# Mutating a minibinder against HypA

The target was the hydrogenase maturation factor HypA from Bilophila.

Target sequence: MHEASIVAGMMHILEDEARRHNVSRITRVRLSVGLFTAVEPKTLEACFELYAEGTAAEGAELDITTVPAEGRCLECGHGFPMTSPRCRCPECGSLRLEGKGGRDFLITGIDAC

Starting binder sequence: DRRLRRLLRRVLRASPGEYEEALAGLDAAEMFRLQQIMAESGVPDEQFEAIADAIERIFQRQQQ

The predicted pose of the binder on its target:
């Protein structure tokens, strides 16, 4: 499962951070997830809950923010933030679009105690 | 792309009522890439919009 592989990598980072900063409990993890990372938020949350059991991150809240891709209209050339794989140019209404970015996955913050 | 181009050829021969079933397995990146392929291939506007509408319905279900 794609989300499980992502969470396994996440847990490695979180456990390393807990060890380096002598953290006993992680209470919240903030993620920035690109539109085109092929991630379903509910599935990612479920995987995280499972993988976090028995670690410093057990029971931590997972706060996911979806990041737009960079859209460009092929008819009129207008650039715009793309928040859905199906969207229209806000200037001319065309469905003929190009997209860049939106593939990043970042841990942007960790709350601990 | 070969998988998505093959899928598109199948979808273009299908009825609009069959689009959602045919496209149901795609993720957001594949959905967008399919639309780019449609633009490259010169798909007529009416059919393009019908396929894009099906894609949006699938995406909305995946977010819920």
């Amino acid at each position: 499962m794609h989300e499980a592989s992502i969470v396994a990598g996440m847990m490695h980072i979180l456990e390393d951070e807990a060890r380096r900063h002598n953290v006993s409990r992680i209470t919240r993890v903030r993620l920035s997830v690109g539109l085109f990372t092929a991630v379903e938020p509910k599935t990612l949350e479920a995987c995280f809950e499972l993988y976090a059991e028995g670690t410093a991150a057990e029971g931590a809240e997972l706060d996911i923010t979806t990041v737009p891709a960079e859209g460009r209209c092929l008819e009129c050339g207008h650039g715009f933030p793309m928040t859905s794989p199906r969207c229209r140019c806000p200037e001319c209404g065309s469905l003929r679009l190009e997209g860049k970015g939106g593939r990043d996955f970042l841990i942007t913050g960790i709350d601990a105690c | 792309d070969r998988r998505l181009r093959r899928l598109l050829r199948r979808v273009l021969r299908a009825s609009p009522g069959e689009y959602e079933e045919a496209l149901a397995g795609l993720d957001a990146a594949e959905m967008f890439r399919l639309q780019q392929i449609m633009a490259e291939s010169g798909v007529p506007d009416e059919q393009f919009e019908a396929i894009a509408d099906a894609i949006e319905r699938i995406f909305q279900r995946q977010q819920q």

All structures and effects on binding described here are computational predictions, which only experiments could confirm.

## 1. Met31→Gly and Asp45→Lys

Met31→Gly with Asp45→Lys was computed to be strongly unfavorable relative to the starting design, which remained the baseline. The binder's Met31 had rested against target Pro85, and its Asp45 had formed a salt bridge with target Arg96. The variant could not be placed reliably. Glycine removes packing surface and can loosen a helix, while lysine would face a like charge, so either mutation could have been responsible.

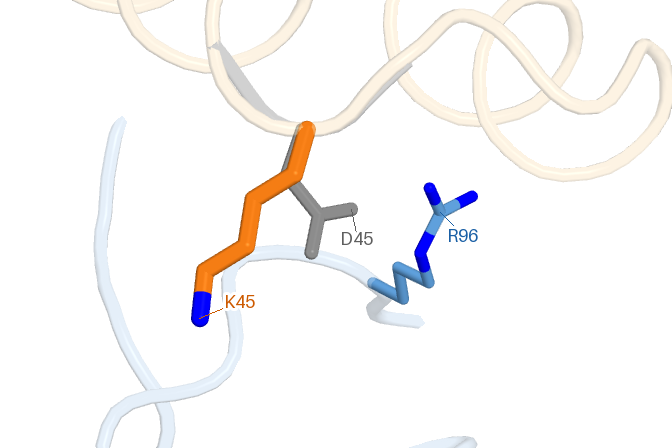
Asp45→Lys near target Arg96, with the variant laid onto the baseline pose, the old side chain in gray, the new in orange and the target in blue. Throughout, dashed lines are the polar contacts of just the one model drawn; the text goes by what most predictions agree on, which may be fewer bonds.

## 2. Asp27→Ala and Phe32→Tyr

The combination of Asp27→Ala and Phe32→Tyr was computed to be unfavorable and was dropped. Asp27, in a binder loop, had touched target Ala38. Phe32, on helix 3, had nestled among target Phe36, Met82, Pro85, Leu97, Glu98 and Gly99. A hydroxyl may be costly in that largely nonpolar pocket, but the variant's pose was uncertain and the two effects could not be separated.

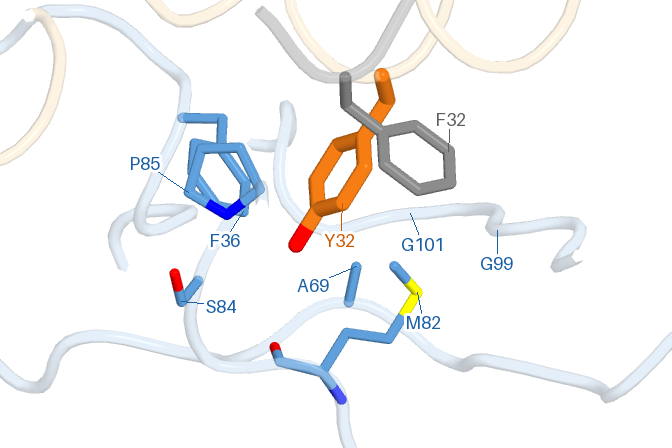
Phe32→Tyr among target residues including Phe36, Met82, Pro85 and Gly99.

## 3. Ala39→Leu and Gln47→Arg

Together, Ala39→Leu and Gln47→Arg were computed to be strongly favorable, and both entered the baseline. On helix 3, Ala39 had reached only target Arg96, whereas leucine also met Leu95. Binder position 47 made no lasting target contact before or after. Elsewhere, binder Gln36 gained a hydrogen bond to the Leu95 backbone, and binder Ala52 lost its backbone hydrogen bond to target Arg86. Added hydrophobic packing was a plausible cause, although neither mutation was tested alone.

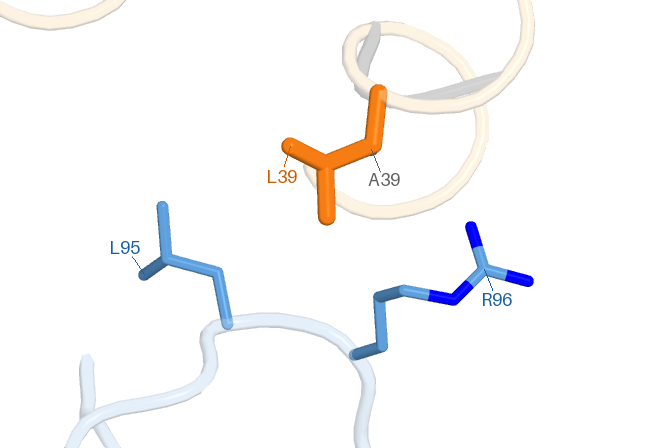
Ala39→Leu beside target Leu95 and Arg96, with the old binder laid onto the new pose.

## 4. Phe48→Tyr

Phe48→Tyr was computed to be favorable and was carried forward. At this helix 4 position, both rings lay against target Leu95, so the contacts did not explain the gain. Tyrosine may have preserved the packing while offering a more polar tip to water.

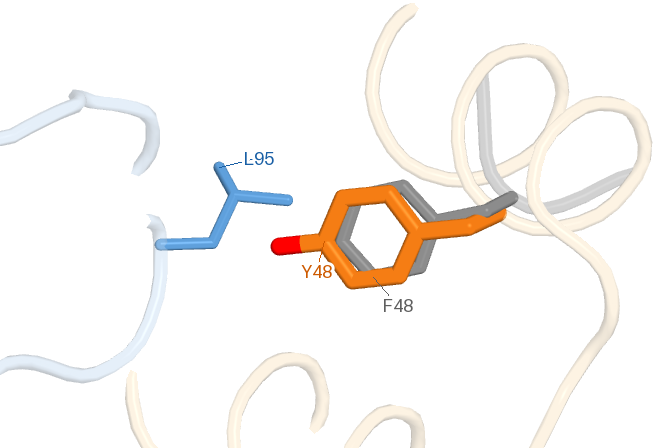
Phe48→Tyr beside target Leu95.

## 5. Phe32→Met and Glu49→Gln

Pairing Phe32→Met with Glu49→Gln had a strongly unfavorable computed effect, and the baseline stood. Binder Phe32 had filled the pocket around target Phe36 and Met82, while binder Glu49 had formed salt bridges with target Arg86 and Arg88. No dependable complex emerged. Methionine lacks the ring's flat, rigid surface and glutamine lacks the charge, so both packing and electrostatic attraction may have suffered.

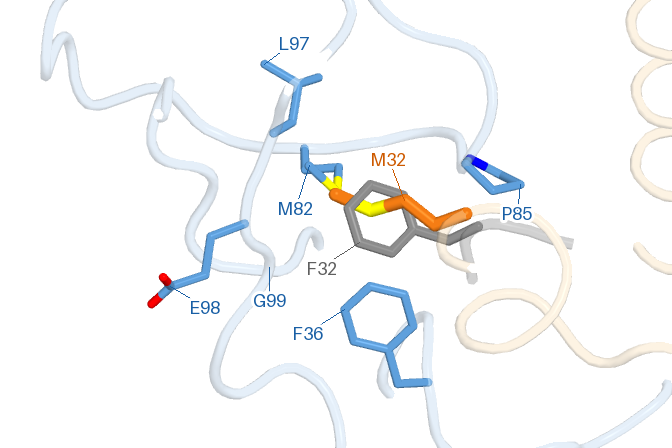
Phe32→Met amid target Phe36, Met82, Pro85, Leu97, Glu98 and Gly99.

## 6. Tyr48→Pro and Gln62→Arg

Tyr48→Pro and Gln62→Arg were jointly computed to be highly unfavorable and were discarded. Proline lost the tyrosine's contact with target Leu95, while arginine, like glutamine, lay against target Glu40. Binder Ala52 regained its backbone hydrogen bond to target Arg86. Proline was the likelier cause, since it cannot donate a backbone hydrogen bond and could have distorted helix 4.

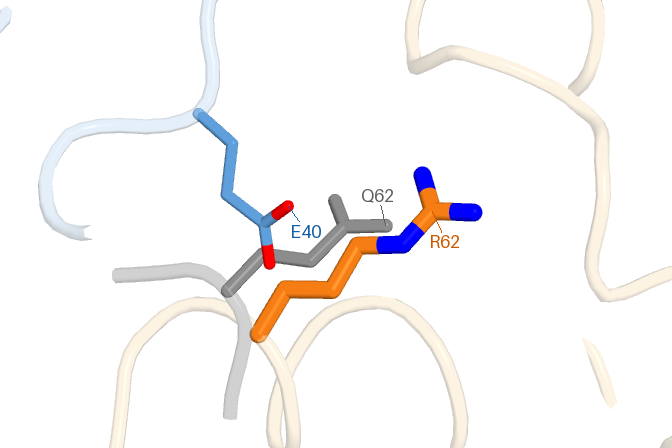
Gln62→Arg beside target Glu40.

## 7. Ala52→Lys and Glu56→Tyr

The computed effect of Ala52→Lys with Glu56→Tyr was strongly unfavorable, and neither was kept. Both original helix 4 residues had leaned on target Arg86, and the variant's placement was unreliable. Adding a positive charge and exchanging an acid for a bulky ring probably made this surface less hospitable to arginine.

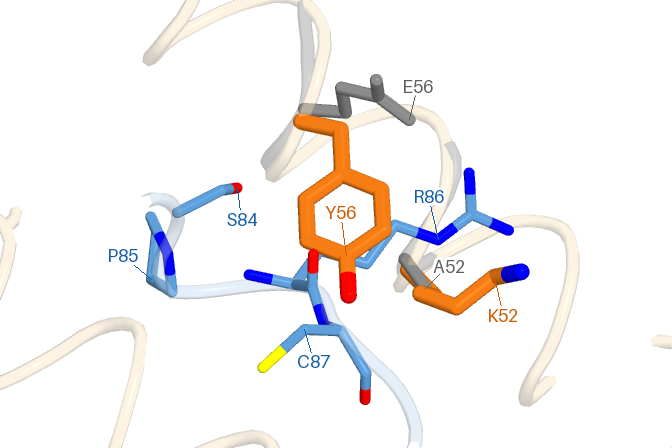
Ala52→Lys and Glu56→Tyr laid onto the baseline pose near target Ser84, Pro85, Arg86 and Cys87.

## 8. Phe32→Tyr and Gln63→Met

Phe32→Tyr, this time with Gln63→Met, was computed to be very unfavorable, leaving the baseline unchanged. Binder Gln63 had only grazed target Pro41 and Thr66, whereas binder Phe32 had occupied the nonpolar pocket. As in round 2, the pose was uncertain. The recurrence suggested that the pocket tolerated a hydroxyl poorly, though tyrosine was not tested there alone.

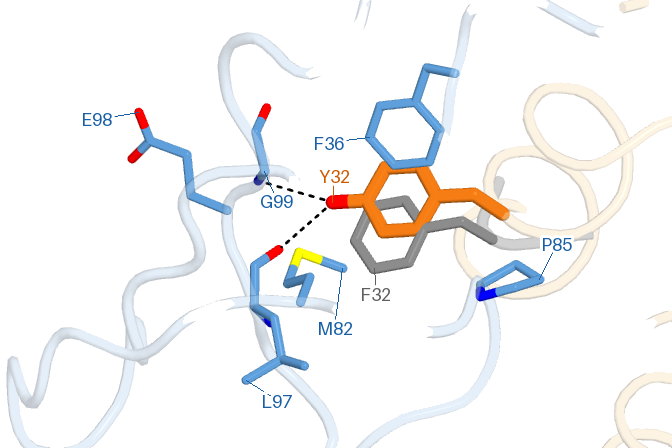
Phe32→Tyr amid target Phe36, Met82, Pro85, Leu97, Glu98 and Gly99.

## 9. Phe32→His and Glu56→Gln

Combining Phe32→His with Glu56→Gln was computed to be strongly unfavorable, and the pair was set aside. The mutations altered both the ring beside target Phe36 and the acid against target Arg86, and no trustworthy pose resulted. Histidine, smaller and more polar than phenylalanine, may have filled the pocket poorly, but the lost charge could also have mattered.

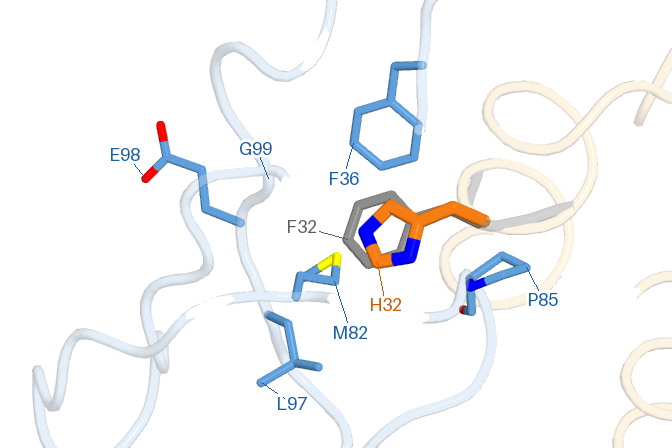
Phe32→His laid onto the baseline pose among target residues including Phe36, Met82, Pro85 and Leu97.

## 10. Asp27→Phe

Asp27→Phe was computed to be strongly unfavorable, so the baseline was retained. Aspartate had touched only target Ala38, while the ring reached Glu3, Ala38, Val39 and Glu40. The contacts did not account for the penalty, and a broader footprint was evidently no guarantee of better predicted binding.

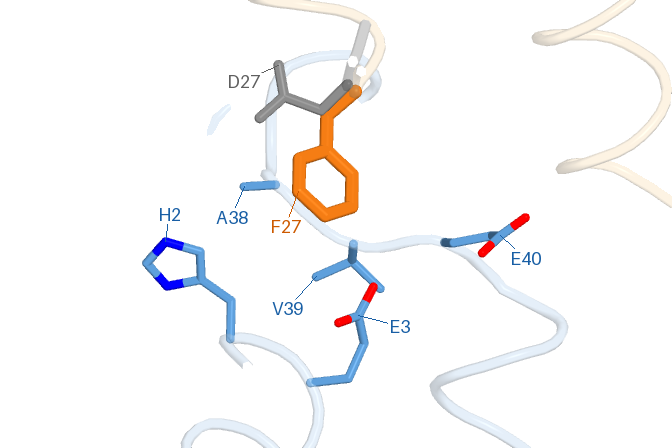
Asp27→Phe near target His2, Glu3, Ala38, Val39 and Glu40.

## 11. Asp27→Asn and Ala29→Glu

Asp27→Asn with Ala29→Glu was computed to be roughly neutral and was not adopted. Asparagine kept only a faint version of the contact with target Ala38. Glutamate, on helix 3, preserved alanine's packing against target Phe36 and added a salt bridge to target Arg103. Binder Gln36 also settled against target Leu97. These changes may have been small or may have offset one another.

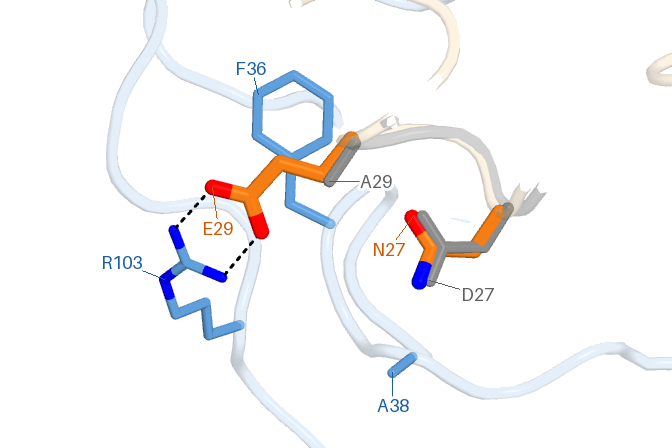
Asp27→Asn and Ala29→Glu near target Phe36, Ala38 and Arg103.

## 12. Ala28→Asp

For Ala28→Asp, the computed effect was highly unfavorable, and alanine stayed. Its methyl group, on helix 3, had fitted against target Leu35 and Pro85. The variant could not be positioned with confidence, but a carboxylate there would probably have had to shed water without finding a compensating partner.

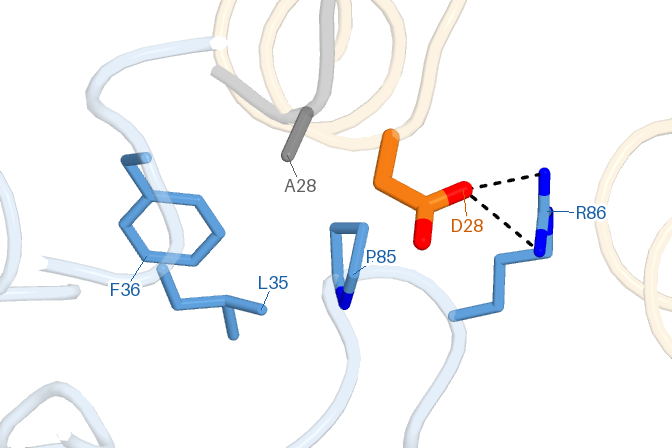
Ala28→Asp near target Leu35, Phe36, Pro85 and Arg86.

## 13. Ala29→Glu

On its own, Ala29→Glu was computed to be essentially neutral, and the baseline did not change. Glutamate again kept the contact with target Phe36 and paired with target Arg103. Surface salt bridges often repay little more than the cost of desolvating and ordering their side chains, which may have applied here.

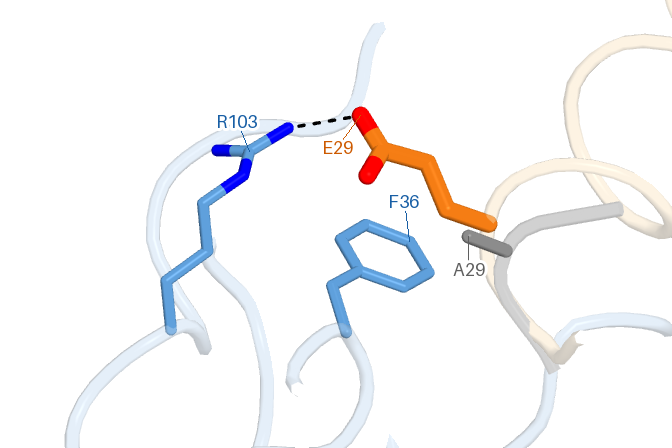
Ala29→Glu beside target Phe36 and Arg103.

## 14. Glu49→Trp and Arg61→Asp

Glu49→Trp and Arg61→Asp were computed to be unfavorable as a pair and were dropped. Tryptophan traded the salt bridges to target Arg86 and Arg88 for packing against those residues and Leu95. Binder position 61 only brushed target Lys42 in either form. The added surface probably failed to replace the charge pairing, though a contribution from Arg61→Asp could not be excluded.

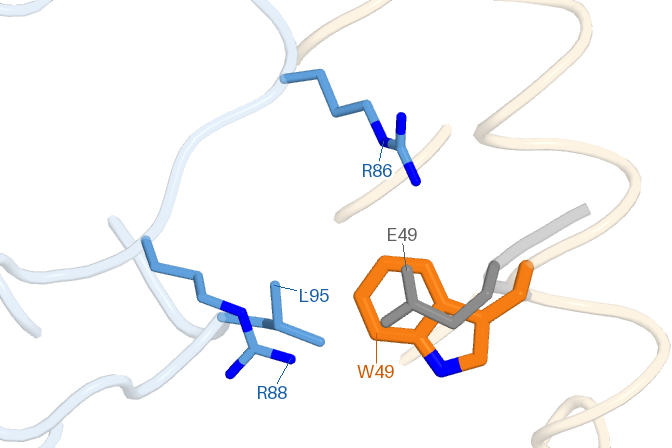
Glu49→Trp beside target Arg86, Arg88 and Leu95.

## 15. Glu56→Met

The single mutation Glu56→Met was computed to be strongly unfavorable and was rejected. Glutamate had lain against target Arg86, and the methionine variant had no well-defined placement. Because methionine offers similar length without charge, the acid probably mattered, even though its salt bridge to Arg86 in the starting design was absent from the baseline.

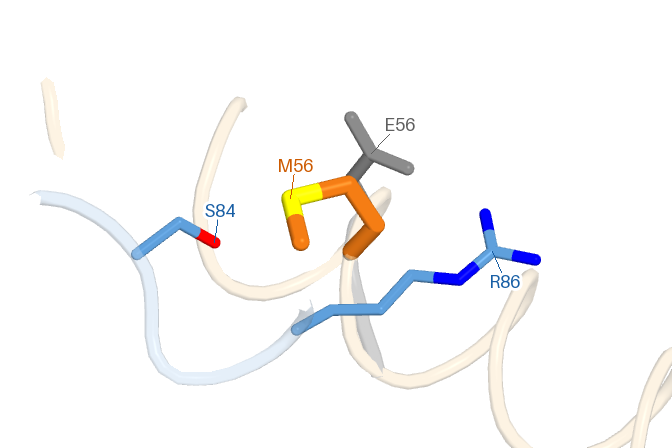
Glu56→Met laid onto the baseline pose near target Ser84 and Arg86.

## 16. Glu21→Ala and Ala52→Gly

Glu21→Ala with Ala52→Gly made no appreciable computed difference, and neither was retained. Position 21, on binder helix 2, had no persistent target contact either way. Glycine exchanged alanine's packing against target Arg86 for a backbone hydrogen bond, and binder Glu49 gained a backbone hydrogen bond to the same arginine. These bonds may have compensated for the missing methyl group.

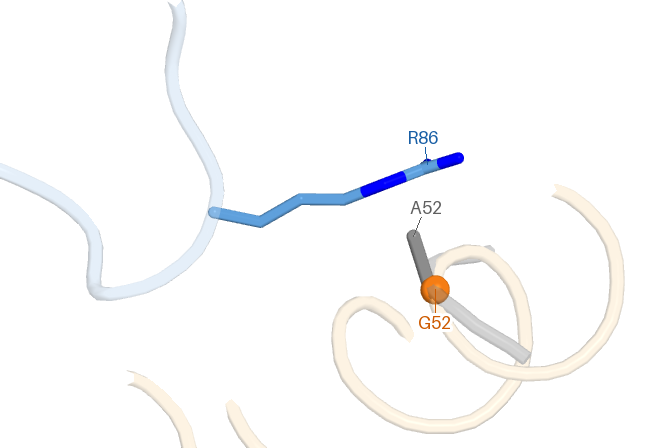
Ala52→Gly beside target Arg86.

## 17. Glu49→Arg

The charge reversal Glu49→Arg was computed to be unfavorable, so glutamate remained. The salt bridges to target Arg86 and Arg88 gave way to a glancing contact with Arg86, although binder Gln36 gained packing against target Leu97. Together with round 14, this suggested a preference for negative charge opposite these arginines.

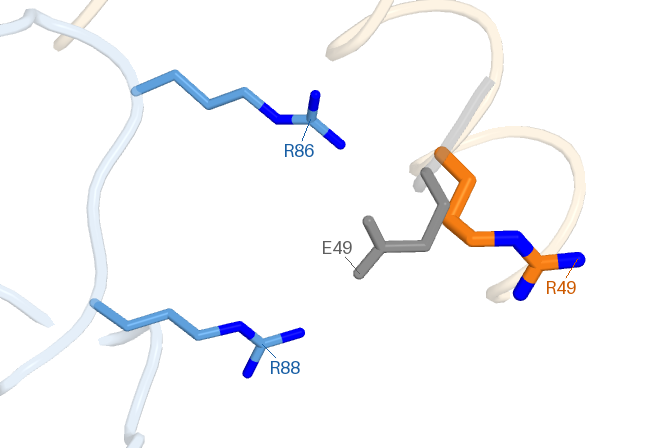
Glu49→Arg near target Arg86 and Arg88.

## 18. Ala28→Ser and Phe59→Tyr

Introducing Ala28→Ser and Phe59→Tyr had an unfavorable computed effect, and both were discarded. Serine kept the contacts with target Leu35 and Pro85 and added a hydrogen bond to the Leu35 backbone. Tyrosine, on helix 4, covered target Leu35, Ser84 and Pro85 as phenylalanine had. The contacts revealed no loss, but burying either hydroxyl on this mostly nonpolar patch may have cost more than the new bond returned.

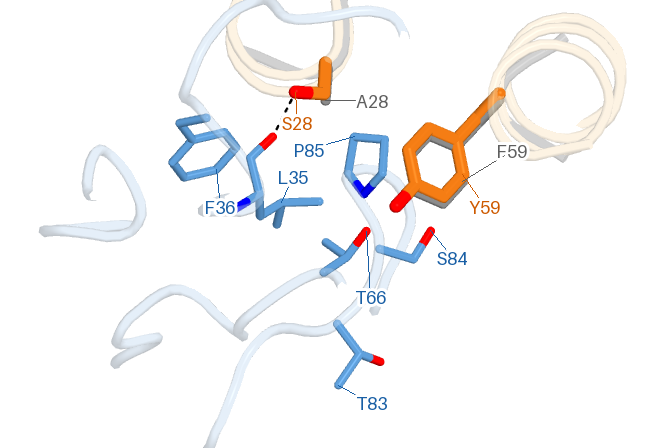
Ala28→Ser and Phe59→Tyr near target residues including Leu35, Phe36, Ser84 and Pro85.

## 19. Asp27→Phe and Ala29→Glu

Asp27→Phe combined with Ala29→Glu was computed to be favorable, and both joined the baseline. The ring extended the loop's contact from target Ala38 to Val39 and Glu40, while glutamate stayed against target Phe36 and bridged to Arg103. Separately, the mutations had been strongly unfavorable and neutral, so their computed effects were not additive. The contact with target Glu3 from round 10 was absent, and the salt bridge may have helped seat the ring differently, though the contacts did not establish this.

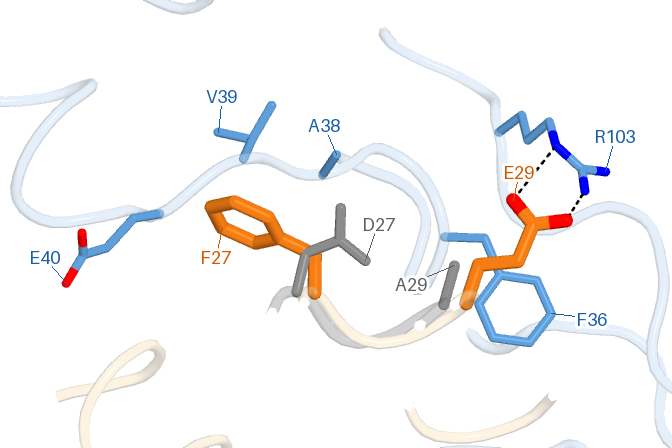
Asp27→Phe and Ala29→Glu near target Phe36, Ala38, Val39, Glu40 and Arg103.

## The resulting design and the target's preferences

The best design came from round 19 and carried Asp27→Phe, Ala29→Glu, Ala39→Leu, Gln47→Arg and Phe48→Tyr. Relative to the start, this set was computed to be strongly favorable, with a confidently predicted interface.

Final binder sequence: DRRLRRLLRRVLRASPGEYEEALAGLFAEEMFRLQQIMLESGVPDERYEAIADAIERIFQRQQQ

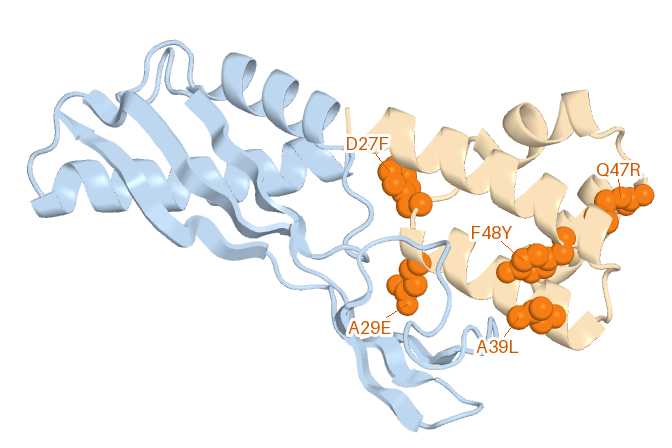
The final complex, with the target in pale blue, the binder in pale orange and side chains that differ from the start as orange spheres.

The predictions favored a nonpolar center on the binder: Phe32 in the pocket lined by target Phe36, Met82, Pro85 and Leu97, with a small Ala28, Met31 and Phe59 gathered around target Pro85. Binder Gln35 and Gln36 supplied hydrogen bonds to the target backbone. Against target Leu95, the preferred binder residues were Tyr48 and Leu39, the latter tested only alongside Arg47. Opposite target Arg86 and Arg88, the predictions favored an acidic helix face, with Glu49 and Glu56 accompanying the unvaried Asp53 and a small residue at position 52. Binder Phe27 was favored only together with Glu29.

The predictions argued against placing a charge at binder position 28 or removing the acids at 49 and 56. Every variant that replaced Phe32, put proline in helix 4 or added hydroxyls beside target Leu35 was also disfavored, although each carried two mutations. Overall, matching the polarity and charge of each target patch was a better guide to predicted binding than simply adding contacts.